# Tuning a Nanobody Against a Flavodoxin Domain-Containing Protein

The target was a flavodoxin domain-containing protein from Bacillota.

Target sequence: MEKTVVIYKSKHGSTKKYAEWIGEELCCPVIAEADFSKKDFDNYENVIFGGCVQAGGIMGFDIIKKNMRRLQGKKLVVFAVGLNVMQKETRMQLREINFGKRKLAGITCYYCPGAYSPENIHGIDAGIMKMMVNMLKSKKPIETTDEDRVLLEHVQNGVDMTDRKYIEPIVAEFK

Starting nanobody: QVQLQESGGGLVQAGGSLRLSCAASGNAYYFRIMGWYRQAPGKEREFVAAIDINGETLYADSVKGRFTISRDNAKNTVYLQMNSLKPEDTAVYYCASIFFGYWGQGTQVTVSS

Here is the predicted structure of the unmutated complex.
């Protein structure tokens, strides 16, 4: 039994949910990125970091990137939470953006589908969602695909694609 | 499958202008809302501008009035005209297929004082 920690950065709650599920299964501390200092790495042999995807970046990942020397000899697993992360092309681009540098290329990353609630979206993100709704609603019914209908439903009413099953390969790394 | 290629970055003096281009290829379904993001060293990527297939636009407050996003649907190309550039505009600029998480490789813009 090696000392394990789950560190997370969450914007809308899905990443925290996955982090708490992992901590439950591994019986280990779950600590928000803002409450974790670089010195705390010295207390752990296994490090799990989870962040939500925003604009192609894994939020909070800098605590790992800036401390790779402290992580030498430790087991590191990352998980990324987002709405489209299960698409192969999306995962390839996330890998390039977040792990493309040589010192980061060996990091194991898992992908977890997230959730979206329109009532929790403000500012620029709300403007973008309004653009999508307006564009989808402007199509004639005969031109509207099943994909358009699903997308409109998700943007207007929200979607929760979180599922505890997505922690299984992450937990398996440490059992 | 989906590829986004930026061009037009470079070094420019404060007050100058640059025009960025983003050529998109692949399934047009993913190009209905396109945009530009930027990332300065040590910061998260931030939104710059978006444009839908009908030409409706949205801008970050920090660039409004100085930057203009446009698109040529026949060429599947999105443009960012950047005027009155400031040193704080220095960043790598990324083209994006908004909602679907597709990104270009980025183009460096450096604004010197």
């Amino acid at each position: 039994m090696e000392k394990t920690v789950v560190i997370y950065k969450s914007k809308h709650g899905s990443t925290k949910k996955y982090a708490e599920w992992i901590g439950e299964e591994l019986c280990c501390p779950v600590i928000a990125e803002a409450d974790f200092s670089k010195k705390d790495f010295d207390n752990y042999e296994n490090v799990i970091f989870g962040g939500c995807v925003q604009a192609g970046g894994i939020m909070g990942f800098d605590i790992i990137k800036k401390n790779m020397r402290r992580l030498q000899g430790k087991k590191l697993v990352v998980f990324a939470v987002g709405l489209n992360v299960m698409q192969k092309e999306t995962r390839m681009q996330l890998r390039e953006i977040n792990f493309g540098k040589r010192k980061l290329a060996g990091i194991t990353c898992y992908y977890c589908p997230g959730a979206y609630s329109p009532e929790n979206i403000h500012g620029i993100d709300a403007g973008i969602m309004k653009m999508m709704v307006n564009m989808l609603k402007s199509k004639k019914p005969i031109e509207t695909t099943d994909e358009d209908r699903v997308l409109l439903e998700h943007v207007q009413n929200g979607v929760d694609m979180t599922d505890r099953k997505y922690i299984e390969p992450i937990v398996a790394e440490f059992k | 499958q989906v590829q986004l290629q930026e061009s037009g970055g470079g070094l420019v003096q404060a007050g100058g202008s640059l025009r960025l281009s983003c050529a998109a290829s692949g399934n047009a379904y993913y190009f209905r809302i396109m945009g530009w993001y930027r990332q300065a060293p040590g910061k998260e990527r931030e939104f710059v501008a978006a444009i839908d297939i009908n030409g409706e636009t949205l801008y970050a407050d920090s660039v409004k009035g100085r930057f203009t996003i446009s698109r040529d649907n026949a060429k599947n190309t999105v443009y960012l005209q950047m005027n009155s550039l400031k040193p704080e505009d220095t960043a790598v600029y990324y083209c994006a297929s908004i909602f679907f998480g597709y990104w270009g490789q980025g183009t460096q813009v450096t604004v010197s004082s």

Every structure and every verdict on binding below was computed from modelled complexes and how well their interfaces scored; nothing was measured.

## Step 1: tyrosine in place of Asp52

The first swap put tyrosine in place of Asp52, in the binder's CDR2. The small, charged aspartate had rested against the target's Met131.

For this variant, affinity for the target was predicted to fall far below that of the starting design, which remained the best design so far. The model could not place Tyr52 with confidence, so no new contact can be credited to it. A likely reason is size: the bulky ring may not have fitted where the short aspartate did.

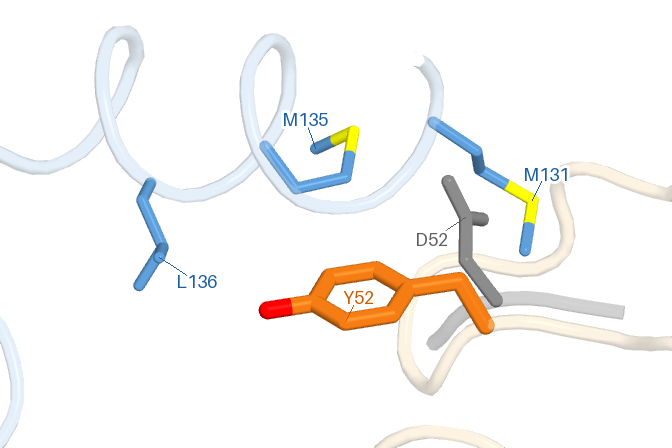
Tyrosine (orange) in place of Asp52 (gray), with the target's Met131, Met135 and Leu136 in blue. Throughout, dashed lines are the polar contacts of just the one model drawn; only those that persist from model to model count as bonds in the text.

## Step 2: methionine in place of Ile33, isoleucine in place of Phe99

Two swaps were made together. Ile33, in CDR1, had packed on the target's Met131 and Met132. Phe99, in CDR3, had packed on target residues Met129, Met132 and Val155, while its backbone hydrogen-bonded to the target's Asn84.

In terms of binding the target, the pair presumably made the binder better than the starting design, and both swaps were carried forward. Met33 kept both methionine contacts and added the target's Ile128. Ile99 packed on the target's Met132 and Leu151, without the backbone hydrogen bond. Flexible methionine probably suited this greasy surface, but the two swaps were not separated, so neither can claim the gain.

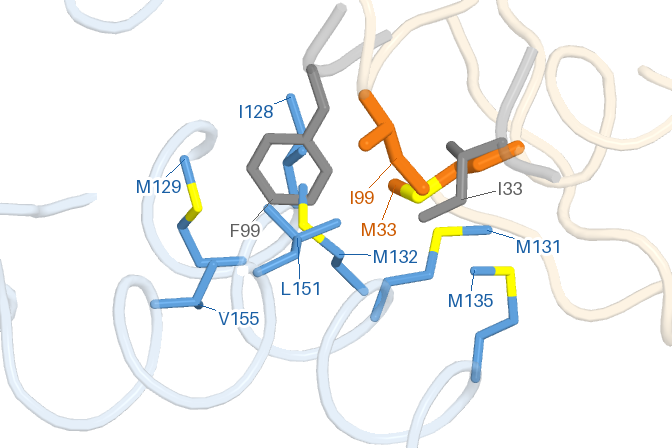
Isoleucine in place of Phe99 and methionine in place of Ile33, near the target's Ile128, Met129, Met131, Met132, Met135, Leu151 and Val155.

## Step 3: aspartate in place of Leu58, leucine in place of Phe100

Leu58, at the end of CDR2, had packed on the target's Gly127, Ile128 and Met131. Phe100, in CDR3, had only grazed the target's Thr90. Both were replaced at once.

It seems that this variant would bind the target less strongly than the best design so far, which was kept. Asp58 made only faint contact with the three residues leucine had covered, and the binder's Trp103 lost its packing on the target's Ile97. Leu100 gained a backbone hydrogen bond to the target's Asn84. The likeliest problem was a charged side chain facing a hydrophobic patch, though the leucine swap may have contributed.

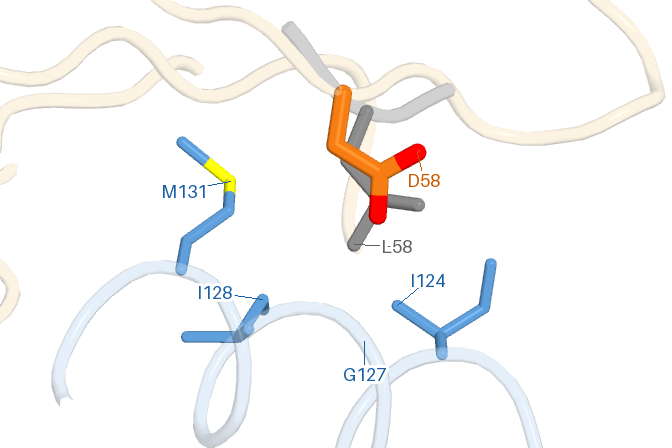
Aspartate in place of Leu58, beside the target's Ile124, Gly127, Ile128 and Met131.

## Step 4: arginine in place of Tyr29, isoleucine in place of Thr57

Tyr29, in CDR1, had packed on and hydrogen-bonded to the target's Asp148. Thr57, in CDR2, had lightly touched the target's Met131.

Affinity was predicted to stay about level with the best design so far, and the swaps were not kept. Arg29 formed a salt bridge with the target's Glu147, as its positive charge would allow, while Ile57 touched Met131 no more firmly than threonine had. Elsewhere, the binder's Met33 lost its packing on the target's Ile128. The new salt bridge may simply have offset what was lost.

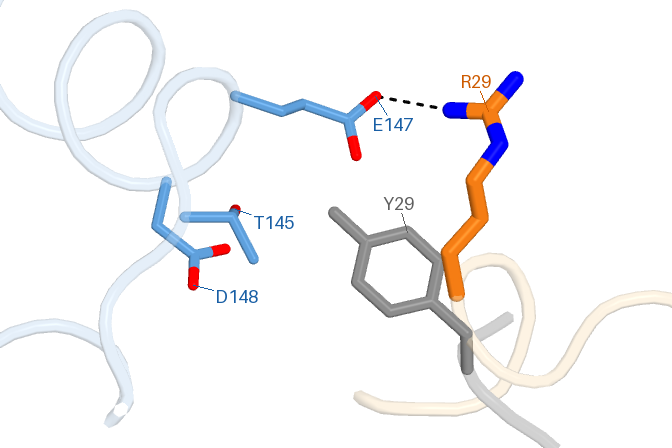
Arginine in place of Tyr29, near the target's Thr145, Glu147 and Asp148.

## Step 5: leucine in place of Met33

This swap returned to Met33 in CDR1, which packed on the target's Ile128, Met131 and Met132.

In terms of binding the target, leucine presumably left the binder on a par with the best design so far, and methionine stayed. Leu33 held on to Met131 and Met132 but not Ile128, and the binder's Asp52 lost its packing on the target's Met135. Both side chains are hydrophobic and similar in size, which probably explains the small effect.

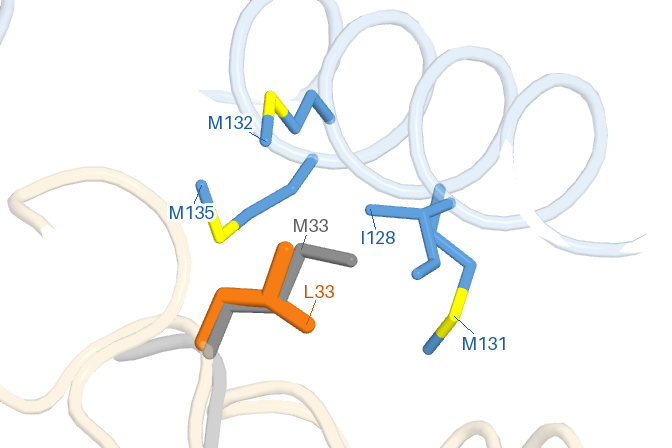
Leucine in place of Met33, facing the target's Ile128, Met131, Met132 and Met135.

## Step 6: tyrosine in place of Arg32

Arg32, in CDR1, had packed on the target's Met135 and formed a salt bridge with the target's Asp148. It also lay close to the target's Lys139, which carries the same positive charge.

It seems that the tyrosine variant would bind the target more strongly than the best design so far, and it was carried forward. Tyr32 packed on target residues Met132, Met135, Leu136 and Asp148, and hydrogen-bonded to both Lys139 and Asp148. Tyrosine probably suited this mixed site because it offers an aromatic face and a polar hydroxyl without arginine's repulsion from the lysine.

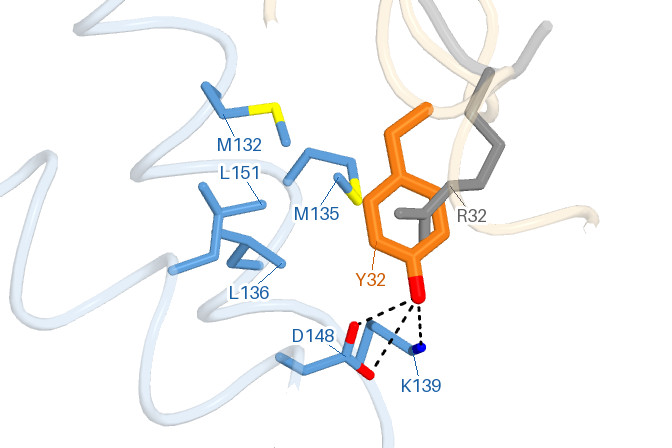
Tyrosine in place of Arg32, among the target's Met132, Met135, Leu136, Lys139, Asp148 and Leu151.

## Step 7: serine in place of Tyr29

In the new best design, Tyr29 made only light contact with the target's Asp148. The swap cut this CDR1 side chain down to serine.

Affinity was predicted to fall relative to the best design so far, so Tyr29 remained. Ser29 had no steady contact with the target. In CDR3, Ile99 exchanged the target's Met129 for Leu151, and Leu58 lost the target's Ile124. Serine was perhaps too small to reach the target here, although so light a contact explains the loss only in part.

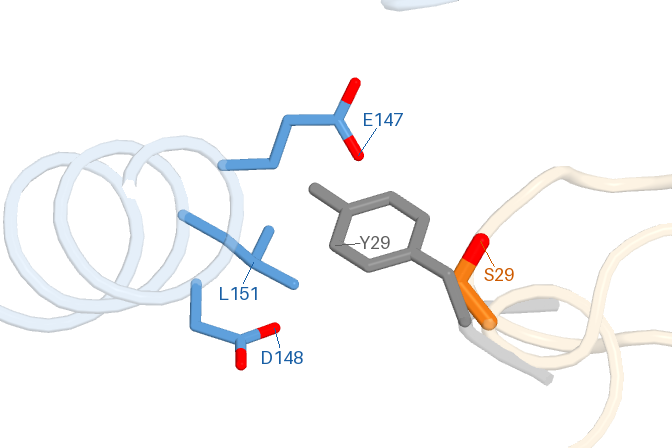
Serine in place of Tyr29, near the target's Glu147, Asp148 and Leu151.

## Step 8: valine in place of Ile53

Ile53, in CDR2, packed on the target's Met135. Valine is also hydrophobic, but slightly shorter.

In terms of binding the target, the swap presumably left the binder equal to the best design so far, which was kept unchanged. Val53 packed on Met135 just as isoleucine had, so the smaller side chain was probably still large enough.

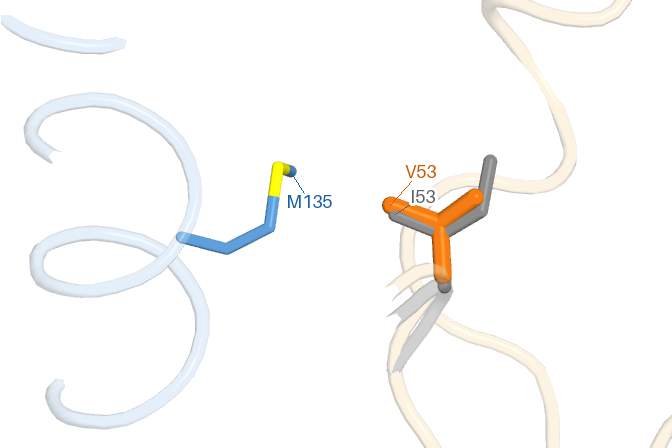
Valine in place of Ile53, against the target's Met135.

## Step 9: tyrosine in place of Asp52, on the newer design

The swap from the first step was repeated in the changed surroundings. Asp52 now packed on the target's Met131 and Met135.

It seems that this variant would bind the target much less strongly than the best design so far, and aspartate stayed. This time Tyr52 was placed: it packed on Met135 and hydrogen-bonded to the target's Ser138. But the binder's Tyr32 lost its packing on the target's Met132 and Leu136 and its hydrogen bond to Asp148. The larger ring probably crowded its neighbours, costing more than its own contacts returned.

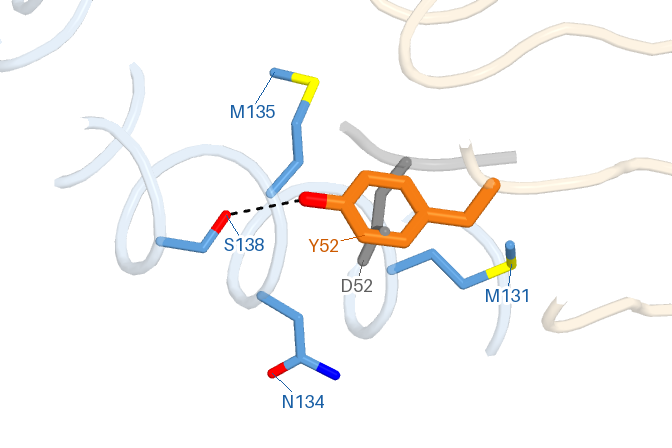
Tyrosine in place of Asp52 in the newer design, with the target's Met131, Asn134, Met135 and Ser138.

## Step 10: proline in place of Tyr32

Tyr32 packed on the target's Met132, Met135, Leu136 and Asp148, with hydrogen bonds to Lys139 and Asp148. Proline is smaller and has no polar group in its side chain.

Affinity was predicted to fall far below that of the best design so far, and tyrosine was retained. Pro32 kept only the packing on Met135. Several neighbouring contacts went too, including the backbone hydrogen bond from the binder's Ile99 to the target's Asn84. Losing both the aromatic ring and the hydroxyl probably accounts for much of the drop.

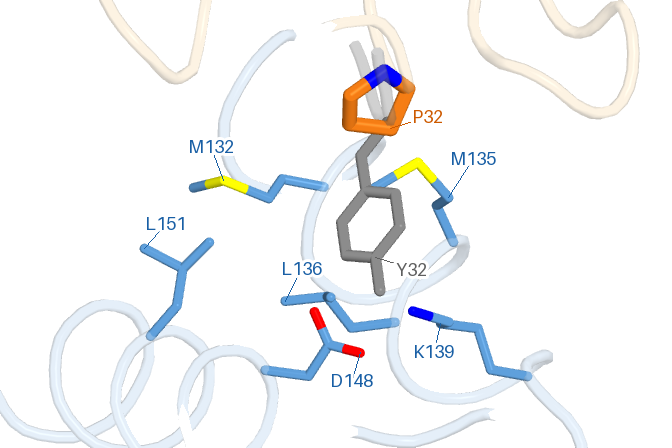
Proline in place of Tyr32, near the target's Met132, Met135, Leu136, Lys139, Asp148 and Leu151.

## Step 11: leucine in place of Ile99

Ile99, in CDR3, packed on the target's Met129 and Met132, and its backbone hydrogen-bonded to the target's Asn84.

In terms of binding the target, leucine presumably made the binder inferior to the best design so far, so isoleucine stayed. Leu99 preserved the backbone hydrogen bond and the packing on Met132, but traded Met129 for the target's Leu151. Since the two side chains are equally greasy, their difference in shape is the likelier cause.

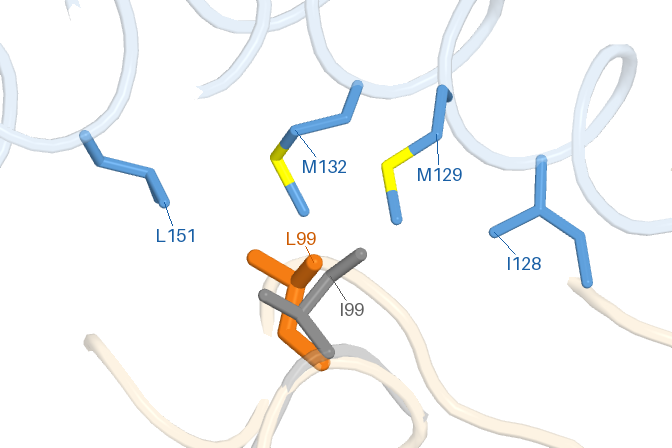
Leucine in place of Ile99, facing the target's Ile128, Met129, Met132 and Leu151.

## Step 12: lysine in place of Tyr32

Here Tyr32, with its broad packing and two hydrogen bonds, gave way to a long, positively charged side chain.

It seems that the lysine variant would bind the target less strongly than the best design so far, which was kept. Lys32 packed only on the target's Met135 and sat near Lys139, a like charge. Some neighbours gained contacts, among them Tyr29 on the target's Asp148. Repulsion between the lysines, together with the lost aromatic packing, probably outweighed those gains.

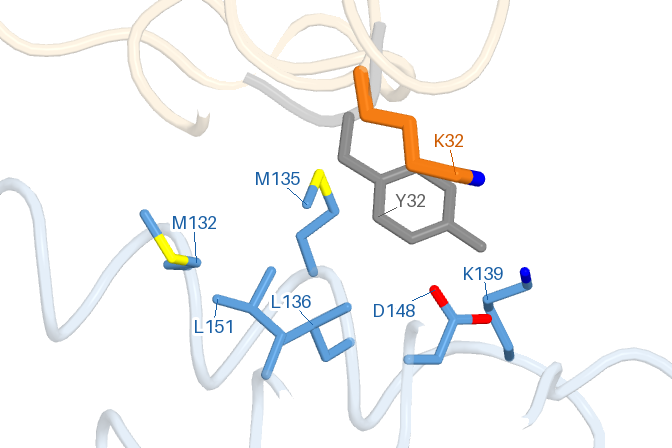
Lysine in place of Tyr32, near the target's Met132, Met135, Leu136, Lys139, Asp148 and Leu151.

## Step 13: arginine in place of Tyr30, alanine in place of Asp52

Tyr30, in CDR1, had no steady contact with the target, while Asp52 packed on the target's Met131 and Met135.

Affinity was predicted to hold about level with the best design so far, and neither swap was adopted. Arg30 also found no steady contact, and Ala52 only brushed Met131. Nearby in CDR2, Asn54 gave up its hydrogen bond to the target's Ser138 but packed on Met135, and Glu56 packed on Met131. A small residue at position 52 probably let these neighbours make up the difference.

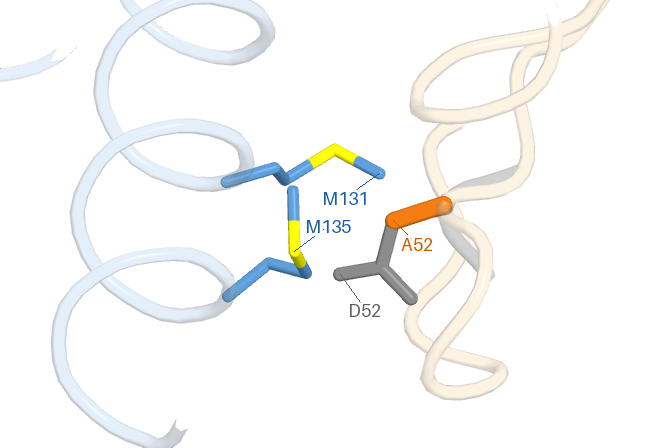
Alanine in place of Asp52, beside the target's Met131 and Met135.

## Step 14: arginine in place of Tyr32, aspartate in place of Leu58

This pair restored the original arginine at position 32 and placed a charge at position 58, where leucine packed on the target's Ile124, Gly127, Ile128 and Met131.

In terms of binding the target, the pair presumably made the binder far inferior to the best design so far, and both older residues stayed. Arg32 regained its salt bridge with the target's Asp148, but also its closeness to Lys139, and packed only on Met135. Asp58 kept just Met131. Trading hydrophobic packing for charge at two sites probably hurt, though the shares cannot be divided.

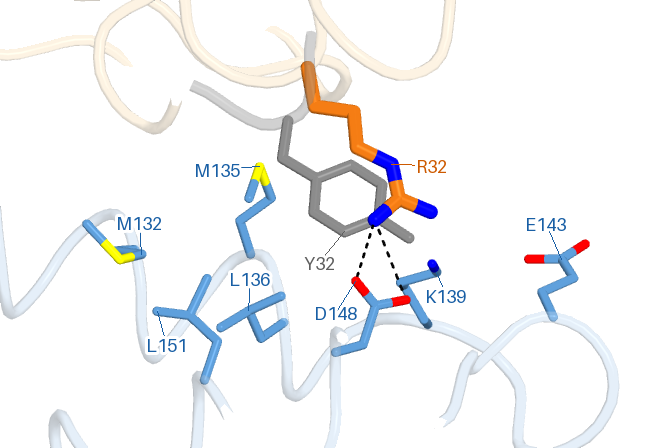
Arginine in place of Tyr32, near the target's Met132, Met135, Leu136, Lys139, Glu143, Asp148 and Leu151.

## Step 15: serine in place of Tyr29, arginine in place of Tyr30

The serine swap at position 29 returned, now joined by arginine next door. Tyr29 had lightly touched the target's Asp148, and Tyr30 had no steady contact.

It seems that this variant would bind the target about as strongly as the best design so far, which was left as it was. Ser29 hydrogen-bonded to the target's Glu147, and Arg30 formed a salt bridge with the same residue. As serine alone had been predicted to weaken binding, the opposite charges of arginine and glutamate probably made up the loss.

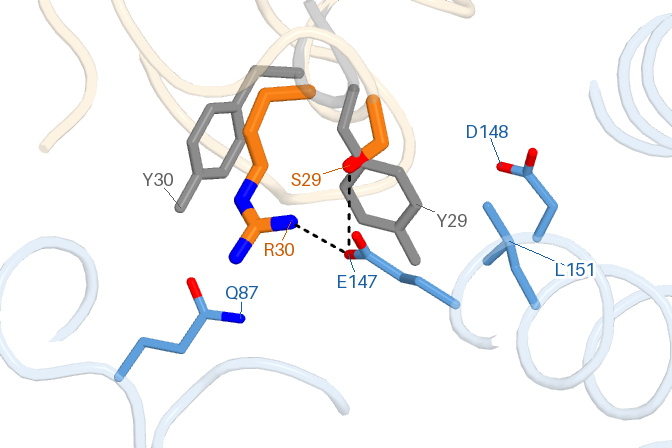
Serine in place of Tyr29 and arginine in place of Tyr30, near the target's Gln87, Glu147, Asp148 and Leu151.

## Step 16: arginine in place of Leu58, valine in place of Ile99

Leu58 packed on four target residues, Ile124, Gly127, Ile128 and Met131. Ile99 packed on the target's Met129 and Met132, with its backbone hydrogen bond to Asn84.

Affinity was predicted to fall relative to the best design so far, and neither swap was kept. Arg58 packed on Gly127 and Met131 only. Val99 kept Met132 but lost Met129 and the backbone bond. A charged residue in a greasy patch and a shorter one in CDR3 could each have contributed.

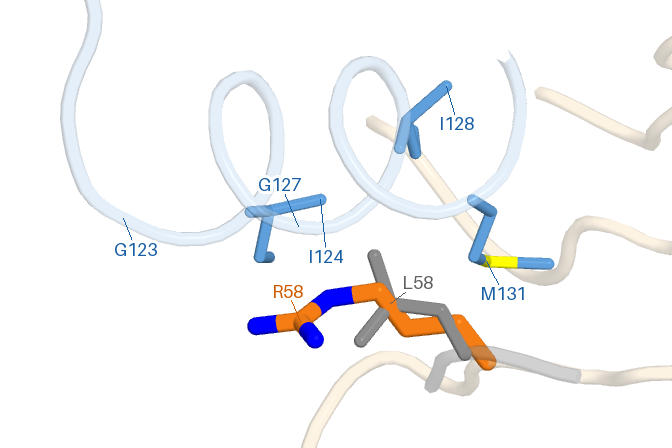
Arginine in place of Leu58, with the target's Gly123, Ile124, Gly127, Ile128 and Met131.

## Step 17: histidine in place of Gly101

Gly101, in CDR3, lightly touched the target's Asn84 and Gln93.

In terms of binding the target, histidine presumably made the binder worse than the best design so far, so glycine stayed. His101 touched the same two residues no more firmly. Meanwhile, the binder's Tyr32 lost the target's Met132, and Ile99 swapped Met129 for Leu151. The added bulk may have disturbed the loop.

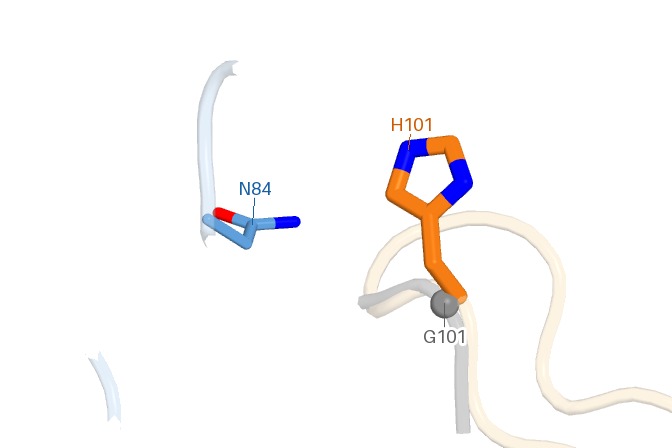
Histidine in place of Gly101, near the target's Asn84.

## Step 18: tryptophan in place of Tyr102

Tyr102, near the end of CDR3, packed on the target's Glu89. Tryptophan is also aromatic, but larger.

It seems that the tryptophan variant would bind the target less strongly than the best design so far, and tyrosine was kept. Trp102 still packed on Glu89; the one listed loss was the binder's Tyr32 packing on the target's Met132. These contacts do not really explain the result.

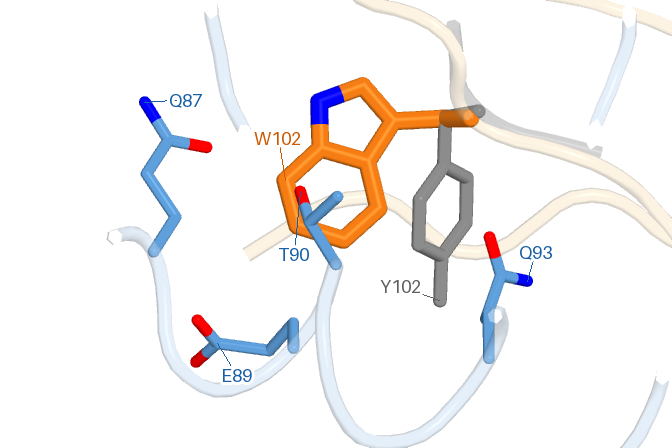
Tryptophan in place of Tyr102, near the target's Gln87, Glu89, Thr90 and Gln93.

## The overall best

The best design overall was the one reached at step 6, with Tyr32, Met33 and Ile99. It was predicted to bind far better than the starting nanobody.

Final design: QVQLQESGGGLVQAGGSLRLSCAASGNAYYFYMMGWYRQAPGKEREFVAAIDINGETLYADSVKGRFTISRDNAKNTVYLQMNSLKPEDTAVYYCASIIFGYWGQGTQVTVSS

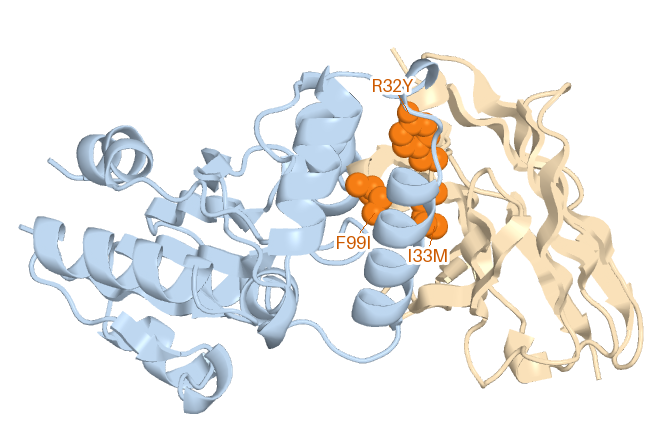
The whole final complex, with the target in pale blue, the binder in pale orange and the side chains that differ from the start as orange spheres.

## What this target wants from a binder

The predictions favored a binder that covers the target's methionine-rich helical surface with well-fitted hydrophobic side chains and keeps polar groups for its edge. Position 32 gave the clearest lesson. Tyrosine, which can both pack and hydrogen-bond, was favored beside Met135, Lys139 and Asp148; proline and lysine were each predicted to be worse, as arginine was when tyrosine first replaced it.

Position 33 wanted a hydrophobic residue, with methionine and leucine about equal. Position 99 favored isoleucine over leucine; valine was tried only alongside another swap, and the gain over phenylalanine also came in a pair. Position 53 accepted isoleucine or valine. Leucine looked best at 58, where aspartate and arginine both appeared in weaker variants, though never alone.

Position 52 called for something small: tyrosine did badly twice, while alanine, tested with a second swap, held level. At 29, serine alone was unfavorable, but an arginine at 29 or 30 could reach Glu147 in variants that held level. The predictions also advised against extra bulk at Gly101 and Tyr102, positive charge near Lys139, and charged side chains against the greasy helices.